Student: How does a small helical binder grip an exposed helical surface where greasy side chains are interspersed with charged and polar ones? The target is the Mug135-like C-terminal domain-containing protein of Laccaria amethystina, and the binder has 66 residues.

Target: MNTVVDPAWFQAAIQPLQNEVQQLSRDIRGGIMPDLKRLMNESRGDGTVVVFDIVPFTDGSDPTQPPNNLPPLHSVNAIENLNGLQIAAYFNGYGIVPPVGANTVATNCLQKDTLKQLVGACP

Starting binder: MLARETRRKKREVEEIYERLERLPPGSPEYIRIKRRLVREAEELEDMVDELNRELERFLRENGLID

A model of the two together, with the target as the first chain:
Amino acid sequence: MNTVVDPAWFQAAIQPLQNEVQQLSRDIRGGIMPDLKRLMNESRGDGTVVVFDIVPFTDGSDPTQPPNNLPPLHSVNAIENLNGLQIAAYFNGYGIVPPVGANTVATNCLQKDTLKQLVGACP
Amino acid sequence: MLARETRRKKREVEEIYERLERLPPGSPEYIRIKRRLVREAEELEDMVDELNRELERFLRENGLID
């Protein structure tokens, strides 16, 4: 394909296309795919027989890939094993304000229970 | 163009998802539509991946990225 055009004109013409592709990709990966993955996970019990699919973050990124590098939430046990920093990172990626309980133990339980709902584990 | 095709597929998937939400869970039609939704959404995800690869290839071939 021959693209012999004025370079400045060509770059100006391409930027809107790049923006449109990026927006379309984010809308699909961050909008539709999380709902689909939750729907698929709802039929998988606690994830020990058929593991949960990874539910992408609202920006369309994979929580388990760089730069996020979080533990995969393939099962209820994986959620239970999260530490406080990992829990906070998951809530940030899903765009959800973490619930707060009466004390540290109640907060931890509430937050883990909420993450189970966010990946479709507790319909 | 591939972006237009991807947008059209996105709308189709959204329509299937909305139809599914109106059906009783566990009914024969719900199960059938859910299976269709899963297949269509996987195709949509593949189309997005291809669209991104084609854009990246185009940019690299024209010296706009490394």

Tutor: It has to cover the hydrophobic patches without stranding polar groups away from water. The starting design lays two helices along the site, and every mutation we discuss is in this binder. All structures and binding outcomes here are computed predictions, not measurements.

Student: Is the leucine 55 to glutamate variant going to bind the target worse?

Tutor: Yes, far worse in the prediction. Leu55, on the second helix, rests against the target's Gln18 and Val21, whereas the variant has no reliable placement. A carboxylate there probably gives up water without finding a partner. The starting design remains the running best.

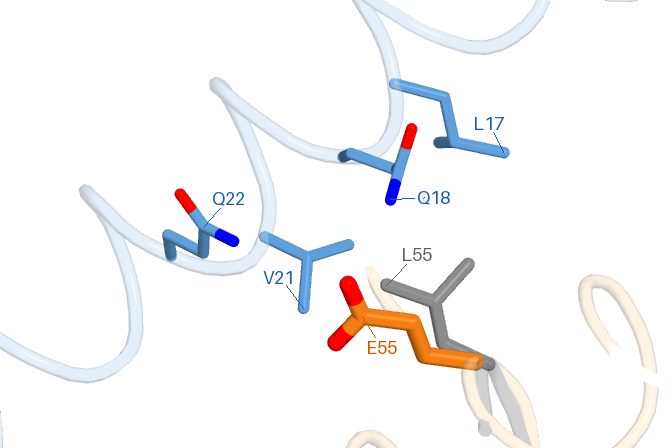
Leucine 55 to glutamate, overlaid on the earlier pose near the target's Gln18 and Val21, with the old side chain gray, the new one orange and target residues blue. In every panel, a dashed line is a polar contact in that particular model; a bond that most other predictions lack is treated as absent in the text.

Student: Does leucine 64 to isoleucine reduce affinity?

Tutor: No, predicted affinity is about the same. This loop residue keeps the target's Phe10 and trades its Gln11 for Ile14, so either hydrophobic shape seems to serve. Leu64 stays.

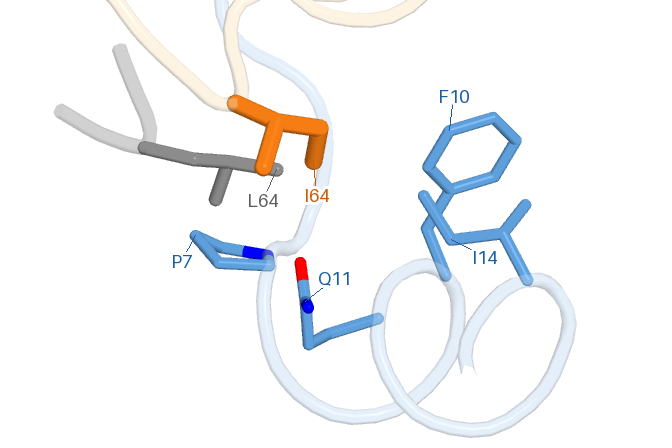
Leucine 64 to isoleucine, with the target's Phe10, Gln11 and Ile14.

Student: Should we avoid combining alanine 41 to valine, valine 48 to lysine and leucine 55 to arginine?

Tutor: Yes, predicted binding drops sharply. Along the second helix, Ala41 meets the target's Leu36, Val48 its Ser25 and Ile28, and Leu55 its Gln18 and Val21. The variant cannot be placed with confidence. Putting charges on hydrophobic contacts is a plausible cause, though the mutations can't be judged separately. None is kept.

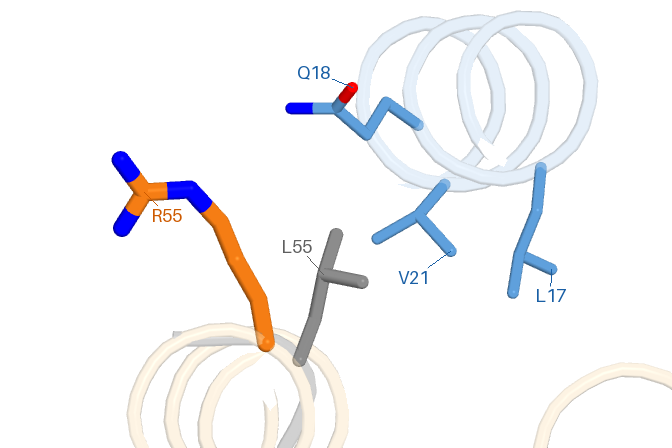
Leucine 55 to arginine, overlaid on the earlier pose near the target's Gln18 and Val21.

Student: With arginine 7 to phenylalanine, alanine 41 to isoleucine and phenylalanine 58 to tryptophan, would the complex be more or less stable?

Tutor: Much less stable, as modelled, with no trustworthy pose. The first helix gives up Arg7's salt bridge to the target's Glu20. Meanwhile, larger side chains may crowd the target's Leu36 from position 41 and its Phe10 from position 58. Any of these could matter, and all are dropped.

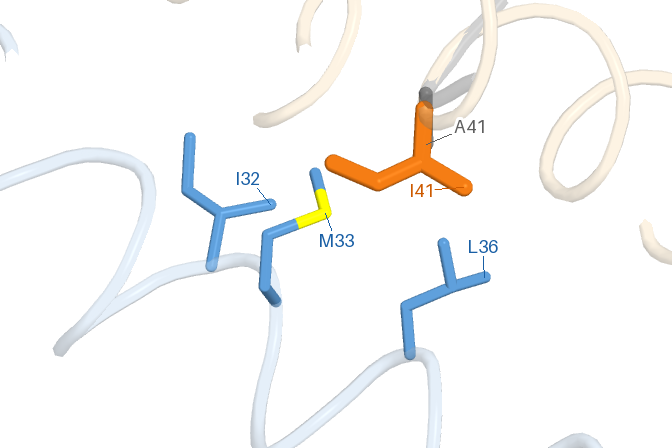
Alanine 41 to isoleucine, overlaid on the earlier pose near the target's Ile32, Met33 and Leu36.

Student: Does a variant with glutamate 5 to alanine, lysine 10 to tryptophan and proline 25 to arginine bind more tightly than the running best?

Tutor: Yes, it is predicted to, and it becomes the running best. On the first helix, Lys10 touches the target's Ile28 and Ile32, while Trp10 spreads across its Leu24, Asp27 and Ile28. In the loop, Arg25 forms a salt bridge with the target's Glu42, where proline has no lasting contact. Position 5 makes none either way. The broad ring and the charge pair may both help, but neither is tested alone.

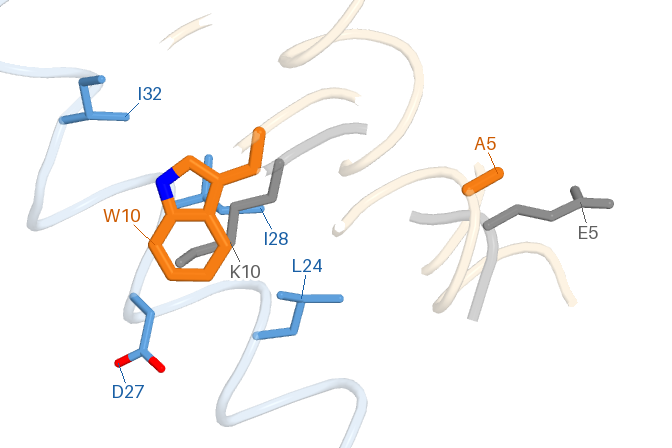
Lysine 10 to tryptophan and glutamate 5 to alanine, with the target's Leu24, Asp27, Ile28 and Ile32.

Student: Are glutamate 45 to arginine, leucine 55 to lysine and asparagine 62 to threonine going to make binding worse?

Tutor: Yes, far worse by prediction, and the pose becomes uncertain. Glu45 lies against the target's Met33 and pairs with its Lys37, which arginine would likely repel. Position 55 again takes a charge, and Asn62's contact with the target's Phe10 is at stake too. The blame can't be divided, and the running best stands.

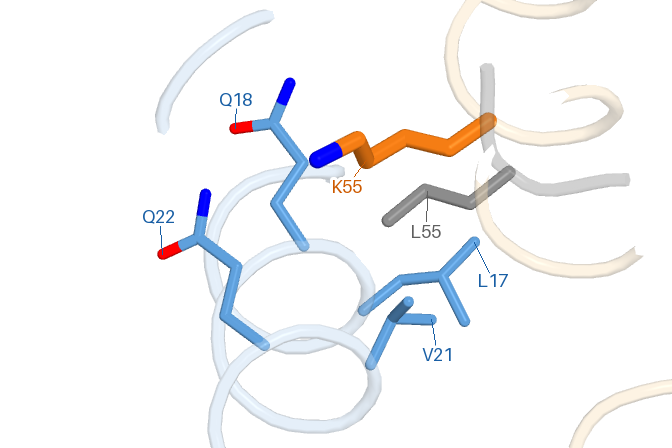
Leucine 55 to lysine, with the target's Gln18, Val21 and Gln22.

Student: Does alanine 41 to glycine reduce affinity?

Tutor: No, it raises predicted affinity, and we carry it forward. Alanine sits against the target's Leu36, while glycine only grazes its Met33 and Leu36. Farther along, the binder's Phe58 gains contact with the target's Phe10. Glycine usually destabilizes a helix, but removing the methyl may let this one settle better. That fits the poor trials with valine and isoleucine here, although those include other mutations.

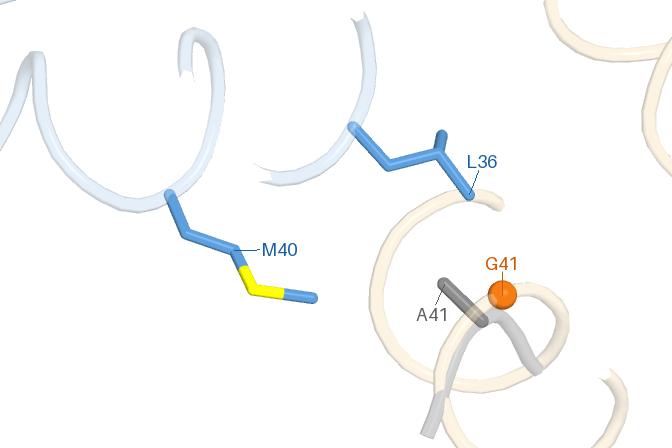
Alanine 41 to glycine, with the target's Leu36 and Met40.

Student: Should leucine 20 to methionine be avoided?

Tutor: Not necessarily, as it is predicted to be neutral. Both side chains reach from the first helix to the target's Leu39. The binder's Lys34 loses its hydrogen bond to that residue's backbone, at no evident cost. Leu20 stays.

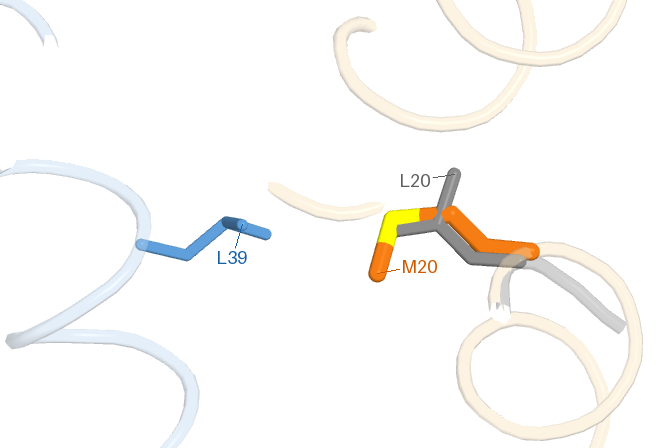
Leucine 20 to methionine, with the target's Leu39.

Student: Would valine 13 to isoleucine, glutamate 45 to tyrosine and leucine 64 to proline make the complex more or less stable?

Tutor: Far less stable in the model, so we keep none. Ile13 still touches the target's Leu36. Tyr45 retains the target's Met33 but loses the salt bridge to its Lys37. Pro64 touches only the target's Phe10, where leucine by now also reaches its Gln11 and Ile14. Either loss could contribute.

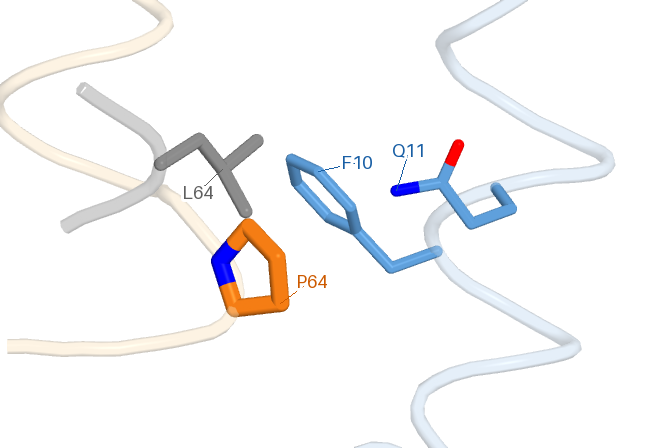
Leucine 64 to proline, with the old binder overlaid on the new pose near the target's Phe10 and Gln11.

Student: Does the glutamate 14 to aspartate variant bind more tightly than the running best?

Tutor: No, about as tightly, the prediction says. Glu14 on the first helix leans on the target's Ile32, which the shorter aspartate hardly reaches. That contact apparently contributes little, and Glu14 stays.

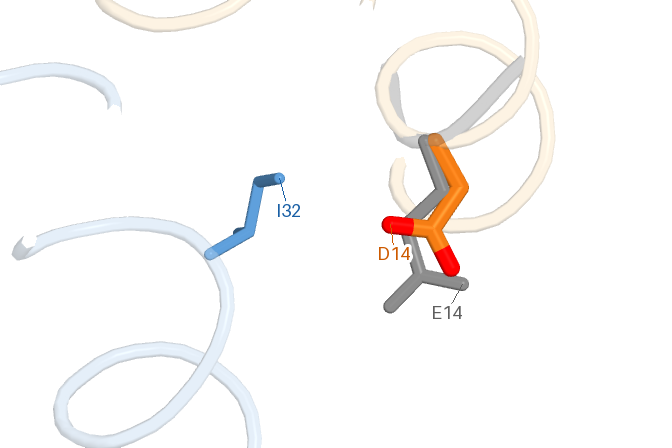
Glutamate 14 to aspartate, with the target's Ile32.

Student: Is the valine 48 to alanine variant going to bind worse?

Tutor: Yes, it is expected to bind far worse, so valine stays. Val48 fits among the target's Ser25, Ile28 and Arg29, and alanine reaches only Ile28. The binder's Leu51 gains the target's Leu24, but its Phe58 and Asn62 both lose the target's Phe10. An underfilled space may be shifting the whole helix.

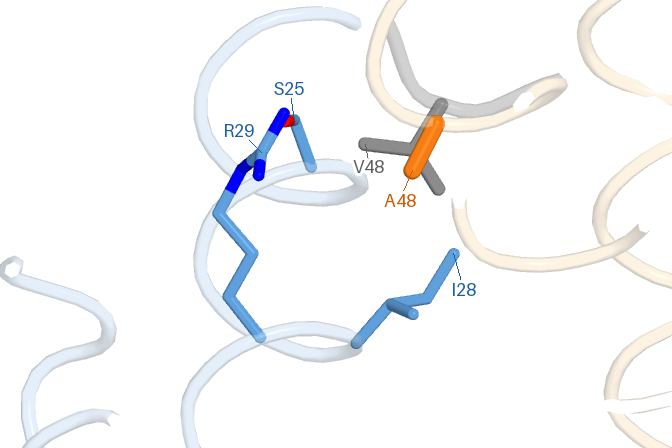
Valine 48 to alanine, with the target's Ser25, Ile28 and Arg29.

Student: Do alanine 3 to threonine, threonine 6 to valine and asparagine 52 to aspartate together reduce affinity?

Tutor: No, they raise computed affinity and join the running best. Thr3 settles against the target's Leu24, which alanine only brushes, and Val6 keeps its contact there with a greasier side chain. On the second helix, Asp52 preserves asparagine's hydrogen bond to the target's Ser25 and adds a salt bridge to its Arg29. The binder's Leu55 and Leu59 also gain the target's Gln22 and Gln18, respectively. The credit belongs to the set.

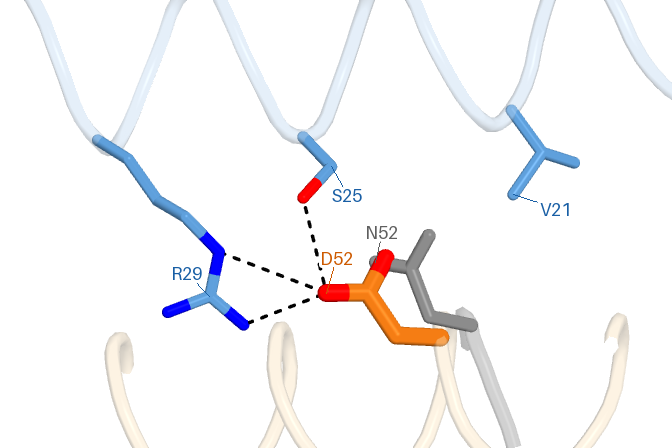
Asparagine 52 to aspartate, with the target's Ser25 and Arg29.

Student: Should valine 48 to glutamine be avoided?

Tutor: Yes, predicted binding drops, and we keep valine. Glutamine touches the target's Ser25 but loses its Ile28 and Arg29. Taken with the alanine trial, this suggests the spot needs compact hydrophobic bulk, which a long polar side chain doesn't supply.

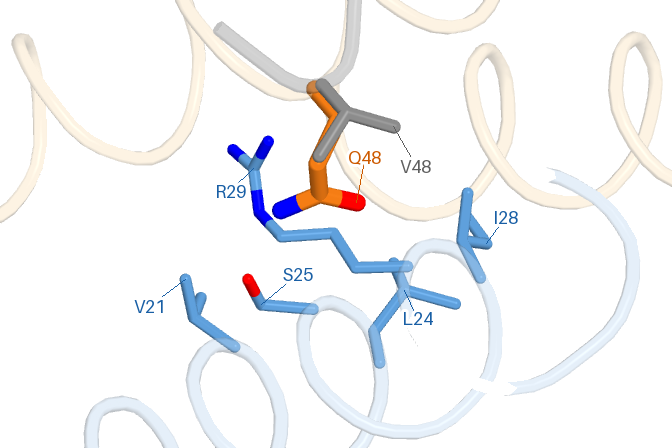
Valine 48 to glutamine, with the target's Ser25, Ile28 and Arg29.

Student: If valine 38 to leucine went in, would the complex be more or less stable?

Tutor: About equally stable, as predicted. Both residues reach from the second helix to the target's Met40, so there seems to be room for the extra carbon. The binder's Val13 loses the target's Leu36 without a clear penalty. Val38 stays.

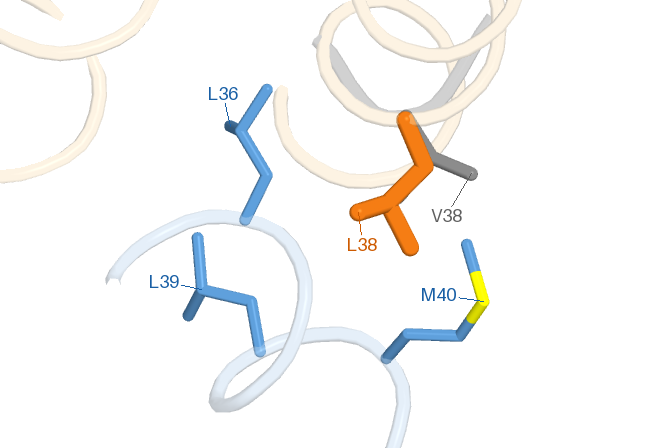
Valine 38 to leucine, with the target's Leu36, Leu39 and Met40.

Student: Does a variant with arginine 7 to lysine, leucine 44 to arginine and aspartate 52 to tyrosine bind more tightly than the running best?

Tutor: No, much less tightly in the prediction, and it has no dependable pose. Lysine could in principle still pair with the target's Glu20. But Arg44 brings a charge to where leucine covers the target's Ile28 and Met33, and Tyr52 cannot form aspartate's salt bridge to its Arg29. Those two are the likelier causes, though neither is isolated. The set is discarded.

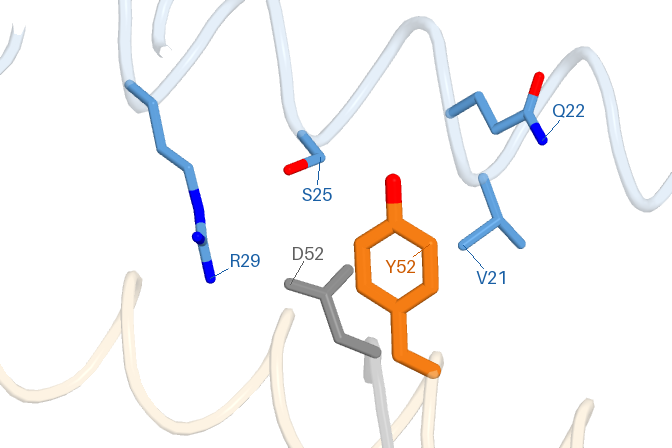
Aspartate 52 to tyrosine, overlaid on the earlier pose near the target's Ser25 and Arg29.

Student: Is a variant with arginine 7 to valine, tryptophan 10 to tyrosine and glutamate 45 to phenylalanine going to bind worse?

Tutor: Yes, it is predicted to, so the running best holds. Val7 keeps the target's Leu24 but cannot pair with its Glu20. Tyr10 keeps the target's Ile28 and swaps its Leu24 for Ile32. Phe45 spreads over the target's Met33, Leu36, Lys37 and Met40, but forfeits the salt bridge. The wider hydrophobic contact apparently fails to repay the combined losses.

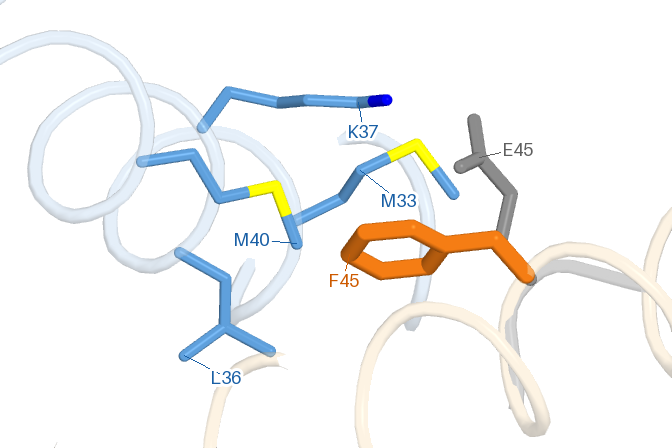
Glutamate 45 to phenylalanine, with the target's Met33, Leu36, Lys37 and Met40.

Student: Which design is best overall?

Tutor: The one carrying Thr3, Ala5, Val6, Trp10, Arg25, Gly41 and Asp52. It has a confidently modelled interface and is predicted to bind far better than the start.

Final binder: MLTRAVRRKWREVEEIYERLERLPRGSPEYIRIKRRLVREGEELEDMVDELDRELERFLRENGLID

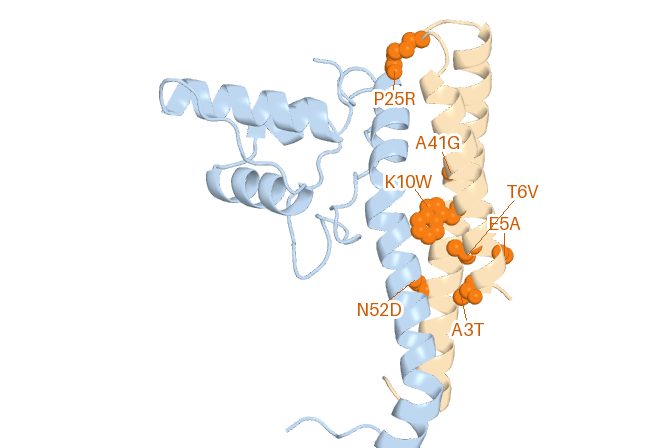
The final complex, with the target pale blue, the binder pale orange and side chains that differ from the start as orange spheres.

Student: So what does this target want from a binder?

Tutor: The predictions favor a hydrophobic strip flanked by matched charges. On the binder, that means Val48 against the target's Ile28, Leu55 against its Val21, and glycine at 41 facing its Leu36. These have the clearest support, from single mutations. Combined trials also point to the binder's Trp10 over the target's Leu24 and Ile28, and Leu44 over its Ile28 and Met33.

Around that strip, the favored design pairs binder Arg7 with target Glu20, binder Arg25 with target Glu42, binder Glu45 with target Lys37, and binder Asp49 and Asp52 with target Arg29. Binder positions 14, 20, 38 and 64 tolerate conservative swaps. The predictions argue against a charge at 55 and a smaller or polar residue at 48. Less certainly, they disfavor bulk at 41, a charge at 44, proline at 64 and trading salt bridges for hydrophobic side chains.